A nanobody against a predicted transcriptional regulator from Thermoleophilaceae

The starting design is a nanobody that sets its CDR2 loop against the end of a target helix, while CDR3 reaches a neighbouring patch. The target sequence may represent just one domain of the regulator. Every structure and binding outcome here comes from computational prediction, not measurement.

Target: MAAPKKELDFSGELQNAVMAAVWELGEAKVDDVRNLLPRRRRPAYNTVQTVMNRLVERGLLKRTRQGNAYVYSAKLAEAEYLARTIQTRLAGASPSARRAVLVNLVGELESDDLDELARYANRIRRARGKAGS

Starting nanobody: EVQLVESGGGLVQAGGSLRLSCVASGITISSYILAWYRQPPGNERDWVATISDRVINYADSVKGRFTVSRDNAKNTLYLQMNSLEPEDTATYYCWDNRYAIWGQGTLVTVSS

Computed backbone of the complex, before any changes:
Amino acid sequence: MAAPKKELDFSGELQNAVMAAVWELGEAKVDDVRNLLPRRRRPAYNTVQTVMNRLVERGLLKRTRQGNAYVYSAKLAEAEYLARTIQTRLAGASPSARRAVLVNLVGELESDDLDELARYANRIRRARGKAGS
Amino acid sequence: EVQLVESGGGLVQAGGSLRLSCVASGITISSYILAWYRQPPGNERDWVATISDRVINYADSVKGRFTVSRDNAKNTLYLQMNSLEPEDTATYYCWDNRYAIWGQGTLVTVSS
Repeated sequence: MAAPKKELDFSGELQNAVMAAVWELGEAKVDDVRNLLPRRRRPAYNTVQTVMNRLVERGLLKRTRQGNAYVYSAKLAEAEYLARTIQTRLAGASPSARRAVLVNLVGELESDDLDELARYANRIRRARGKAGS
Repeated sequence: EVQLVESGGGLVQAGGSLRLSCVASGITISSYILAWYRQPPGNERDWVATISDRVINYADSVKGRFTVSRDNAKNTLYLQMNSLEPEDTATYYCWDNRYAIWGQGTLVTVSS
């Protein structure tokens, strides 16, 4: 029995590859996205279409009609997409585990990123103090 | 601080040309996905063009008339707009996918 095509397609990996392709293309039809996927493991048209429509349902892509075809674009930039994914994975974690993960991630930042994060954190703290005091 | 600053907009007659610039600071634009969008008066932002290491892509309405490019030494994204039409009237924004940041925009008005 030939291996089912869907067994070689992890939804997380294909989802990430589709999002990356849509970001690079700006606006894209299904075949445009499919053509940017690695040729060796390029899914069938219908598989890519199903993933793209599922991403629309989840609010990660939007779809508009242009003539007789749908055109897709990203609703989230890369940083927003990654933050949503991290928040989802952390949602079931204990507060101490969440804190430990965040501390470790901050410790891996380059100096410029760390400085920017510190400035942003201070803005958030000031906003909360102003609203809560 | 990561910033994008657009310039080069103005009033131009139909058939004319403009070159927009977007200067990035706080990031290096090489190897990132950068794009131009435009917002016509009273309308939502529309995608215009995207540039990455692999792909340069354009909206159908601007293909053959607009060219996106970047100068990594100057950390600047460009949009060369030729054969301008009144429908190109909009505020033009550059956009960086990694940080989800927009510039303040530069107004292009194309008179008939």

Numbering runs sequentially along each chain rather than following an antibody scheme. The target's E24 is surrounded by the binder's I33 in CDR1 and T50, S52 and R54 in CDR2. The binder's framework residue W47 rests on target G26 and E27, and its CDR3 meets target W23, A77 and E78. Each mutant alters the binder and is compared with the parent sequence, the best design so far.

Does N97D+R98Y reduce the binder's affinity for the target? Yes, predicted affinity falls sharply. In CDR3, N97 lies against target W23 and hydrogen-bonds to the backbone of target E78, which R98 only grazes. The mutant has no reliable pose. Adding a negative charge and removing a positive one beside a glutamate may be unfavourable.

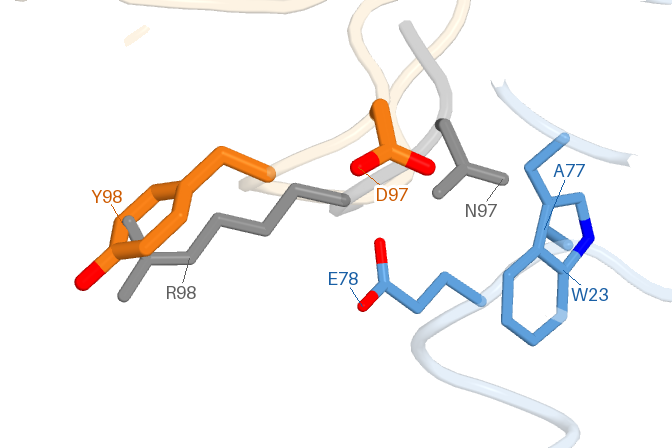
N97D+R98Y near target W23, A77 and E78, with old side chains gray, new ones orange and target residues blue. The close-ups each come from a single predicted structure, whose polar contacts are dashed; the text follows the consensus of the predictions, so the two can differ.

Would you expect R54S+V55F to destabilise the complex? Yes, it is predicted to be far less stable. R54 forms a salt bridge with target E24 and hydrogen-bonds to the backbone of target L36, whose side chain is close to V55. Serine lacks arginine's charge and reach, and phenylalanine may crowd the site.

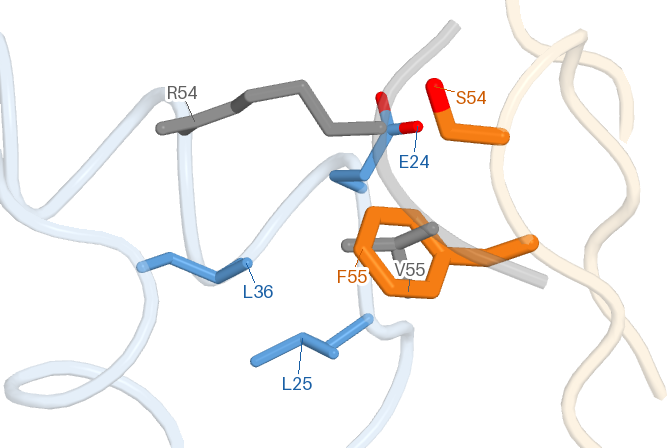
R54S+V55F beside target E24, L25 and L36.

Does S52A+A100E make the binder bind better? No, modelled binding is much worse. Alanine removes the hydroxyl suited to S52's hydrogen bond with target E24. In CDR3, A100 brushes target A77 and E80, so glutamate there could meet a like charge. Either mutation might be responsible.

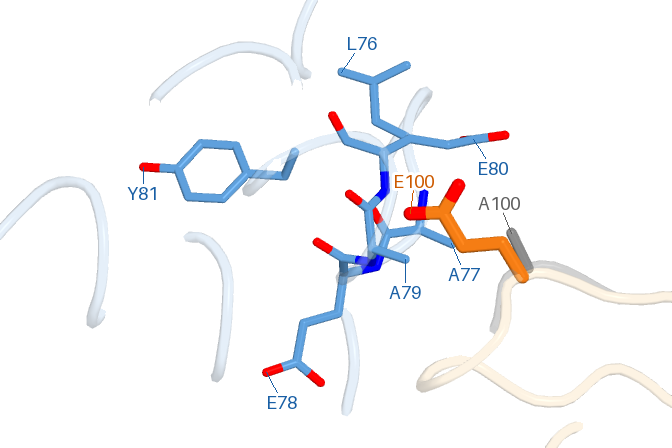
A100E overlaid on the parent pose, near target A77, E78 and E80.

What is the binding outcome of R54V+N57I? A large predicted reduction. Valine cannot replace R54's salt bridge, and isoleucine's side chain cannot reproduce N57's hydrogen bond to the backbone of target L25. Hydrophobic contact alone seems a poor substitute in this part of CDR2.

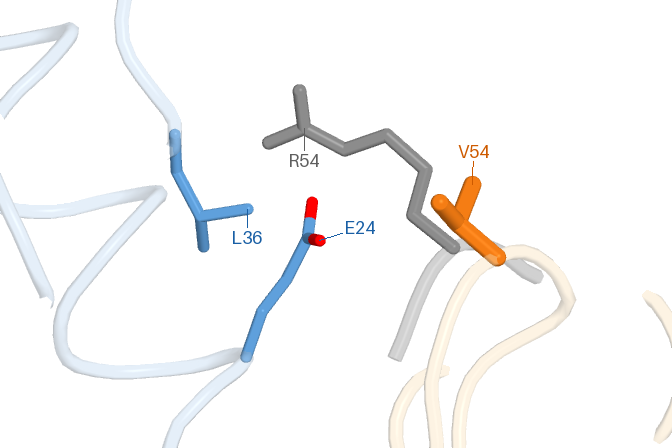
R54V overlaid on the parent pose, with target E24 and L36.

Does R54M+V55K+N97L lower affinity? Yes, computed affinity drops steeply. Methionine is long but uncharged, and leucine has roughly asparagine's shape without its hydrogen-bonding amide. Lysine restores a positive charge to CDR2, but where valine touched the hydrophobic target L36, and apparently it cannot compensate.

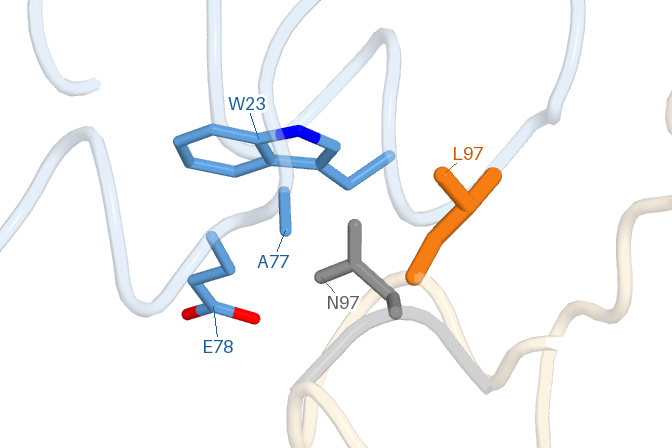
N97L beside target W23, A77 and E78.

Would you expect S52D+R54T to destabilise the complex? Yes, severely, in the prediction. Both original side chains make polar contacts with target E24. Threonine gives up the salt bridge while aspartate brings a negative charge close, plausibly turning attraction into repulsion.

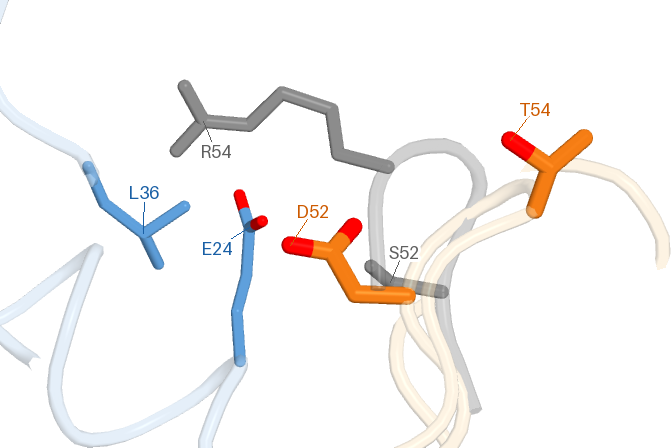
S52D+R54T overlaid on the parent pose, with target E24 and L36.

Does I33E+N97D+Y99F improve binding? No, predicted binding is far weaker. I33 nestles against target W23 and E24, an unpromising place for a carboxylate, and D97 adds another near target E78. In CDR3, Y99 only skims target A79, so losing its hydroxyl seems the less likely cause.

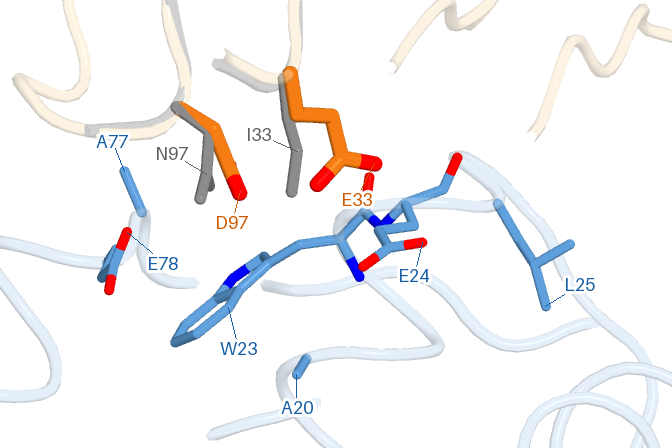
I33E+N97D overlaid on the parent pose, near target W23, E24 and E78.

What happens to binding with N57D+N97S+Y99D? A large computed reduction. Both asparagines hydrogen-bond to the target backbone, at L25 and E78 respectively. Aspartate cannot donate such a bond, and serine may be too short. D99 also adds negative charge near an already acidic surface.

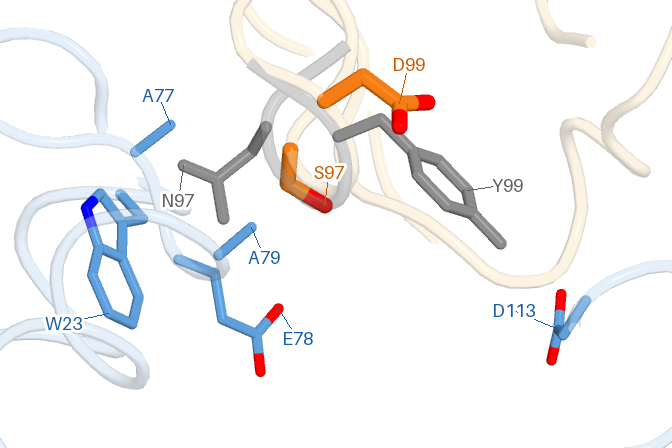
N97S+Y99D overlaid on the parent pose, near target W23, E78, A79 and D113.

Does S31D+A100S reduce affinity? No, predicted affinity increases, and this mutant becomes the parent sequence. Position 31 in CDR1 has no consistent target contact before or after. S100 still brushes target A77 but loses alanine's faint contact with target E80. These contacts do not explain the gain.

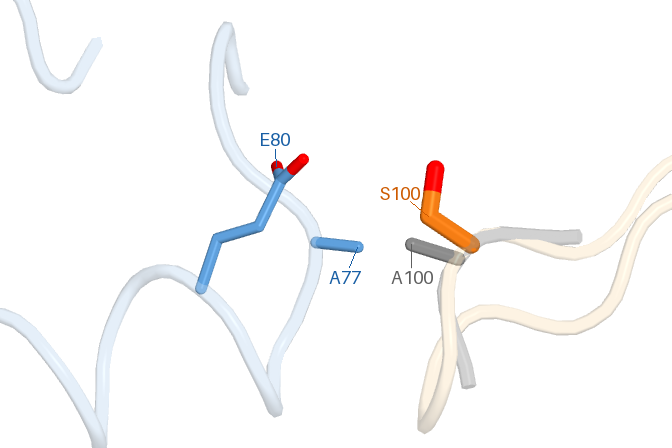
A100S beside target A77 and E80.

Would you expect S52N+V55Q to destabilise the complex? Yes, modelled stability falls greatly. In this parent, V55 rests against target E24 and L25, while S52 still hydrogen-bonds to that glutamate. Both replacements can form hydrogen bonds, but they are larger and may not fit.

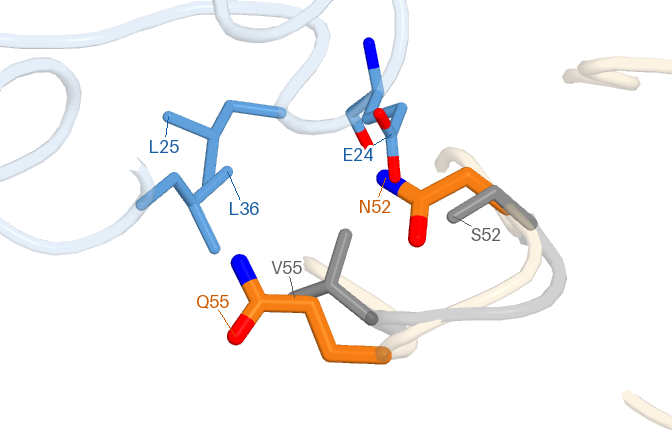
S52N+V55Q overlaid on the parent pose, with target E24, L25 and L36.

Does I33L+S100G make the binder bind better? No, it is predicted to bind much worse, with no dependable pose. Leucine keeps the hydrophobic character of I33 against target W23 and E24, and glycine removes a side chain that scarcely reaches target A77. The contacts offer no clear reason for so large a loss.

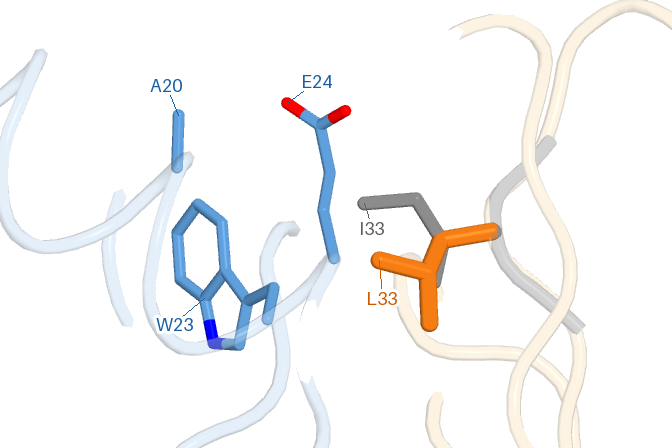
I33L overlaid on the parent pose, near target A20, W23 and E24.

What is the binding outcome of R54Y+N57R+N97M? A steep predicted reduction. Tyrosine removes the salt bridge to target E24, and an arginine replacing N57 beside target L25 apparently cannot stand in. Methionine also lacks the amide of N97, which in this parent hydrogen-bonds to target W23.

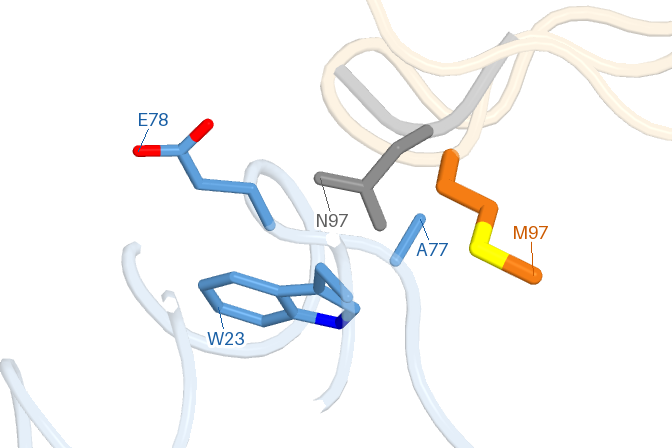
N97M beside target W23, A77 and E78.

Does R54L+S100M lower affinity? Yes, computed affinity is far lower. Leucine might sit against target L36, but it offers neither of R54's polar contacts. Methionine adds bulk near target A77. Every R54 replacement so far accompanies a large loss, suggesting that arginine matters, although none is tested alone.

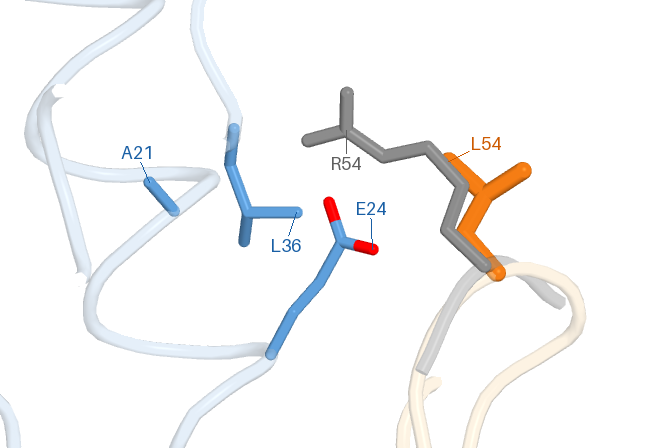
R54L overlaid on the parent pose, near target A21, E24 and L36.

Would you expect T50H+S52K+N97W to destabilise the complex? Yes, the prediction shows a major loss of stability. Histidine and lysine could in principle pair with target E24, but they replace small residues already in contact with it. Tryptophan likewise adds bulk between target W23 and E78. Crowding is a plausible explanation.

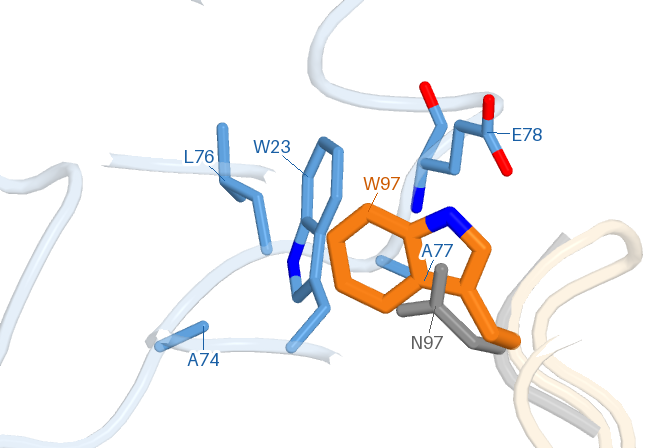
N97W overlaid on the parent pose, near target W23, A77 and E78.

Does W95F+S100G improve binding? Yes, predicted binding goes up, and both mutations enter the parent sequence. In CDR3, W95 leans on target A77, whereas the smaller F95 has no consistent contact. G100 still skims target A77, and N97 loses its hydrogen bond to target W23. Lost contacts do not explain the gain, though the loop may settle more comfortably. S100G has now accompanied both outcomes, so its partner mutations appear to matter.

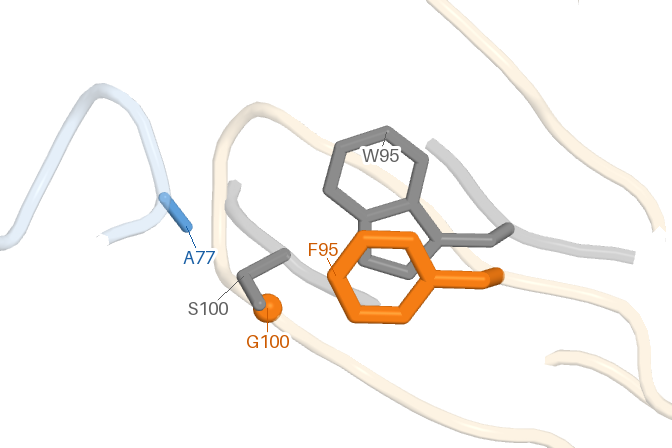
W95F+S100G beside target A77.

What happens to binding with I29V+I33L+Y99I? A predicted improvement, and all three mutations are kept. Position 29 in CDR1 has no steady target contact either way, and L33 preserves the contacts with target W23 and E24. In the parent, Y99 lies against target E116 and hydrogen-bonds to it, while I99 only grazes target A77 and A79. R54 loses some packing against target E24 but keeps its salt bridge. No single mutation can be credited. I33L and G100 now coexist, so their earlier poor showing seems to depend on the surrounding sequence.

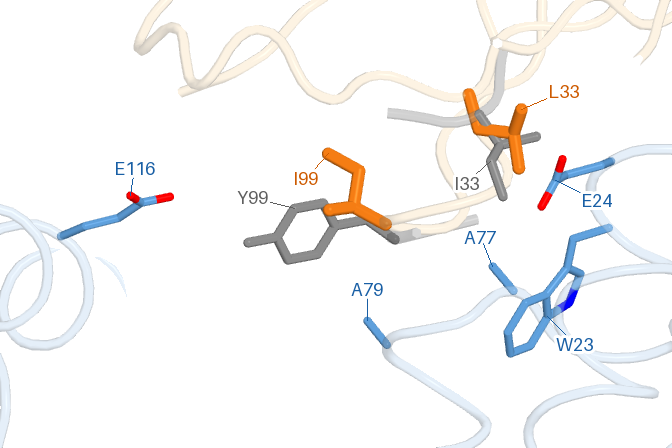
I33L+Y99I near target W23, E24, A77, A79 and E116.

The best design carries I29V+S31D+I33L+W95F+Y99I+A100G. It has a confidently modelled interface and is predicted to bind far better than the starting design.

Final nanobody: EVQLVESGGGLVQAGGSLRLSCVASGITVSDYLLAWYRQPPGNERDWVATISDRVINYADSVKGRFTVSRDNAKNTLYLQMNSLEPEDTATYYCFDNRIGIWGQGTLVTVSS

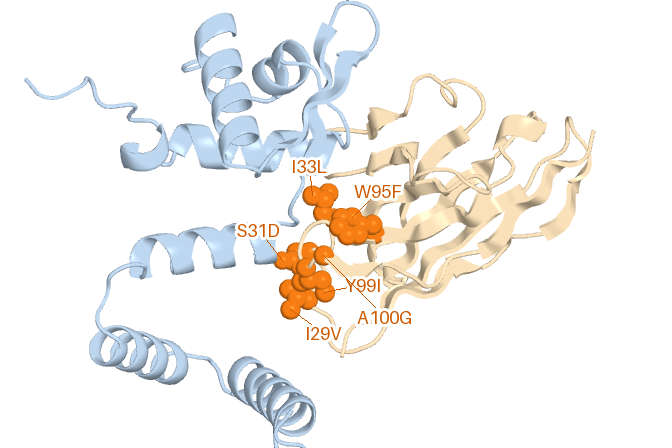
The final complex, with the target pale blue, the binder pale orange and side chains that differ from the start shown as orange spheres.

The predictions favor keeping the binder's CDR2 intact around target E24: small T50, the S52 hydroxyl, the long, positively charged R54 and a compact hydrophobic V55. The binder's N57 amide hydrogen-bonds to the backbone of target L25 and E27, with W47 resting alongside. Target W23 is met by an aliphatic residue at binder position 33 and by N97. In the final model, the binder's N97 and R98 pair their backbone with target E78 and A79, and R98 adds a salt bridge to target E78.

The predictions disfavor new acidic side chains near target E24 or E78, extra bulk at binder positions 50, 52 and 55, and replacement of R54, N57 or N97, although all of this is inferred from combined mutations. The predicted gains come from mostly modest changes around that core, in CDR1 and at CDR3 positions 95, 99 and 100.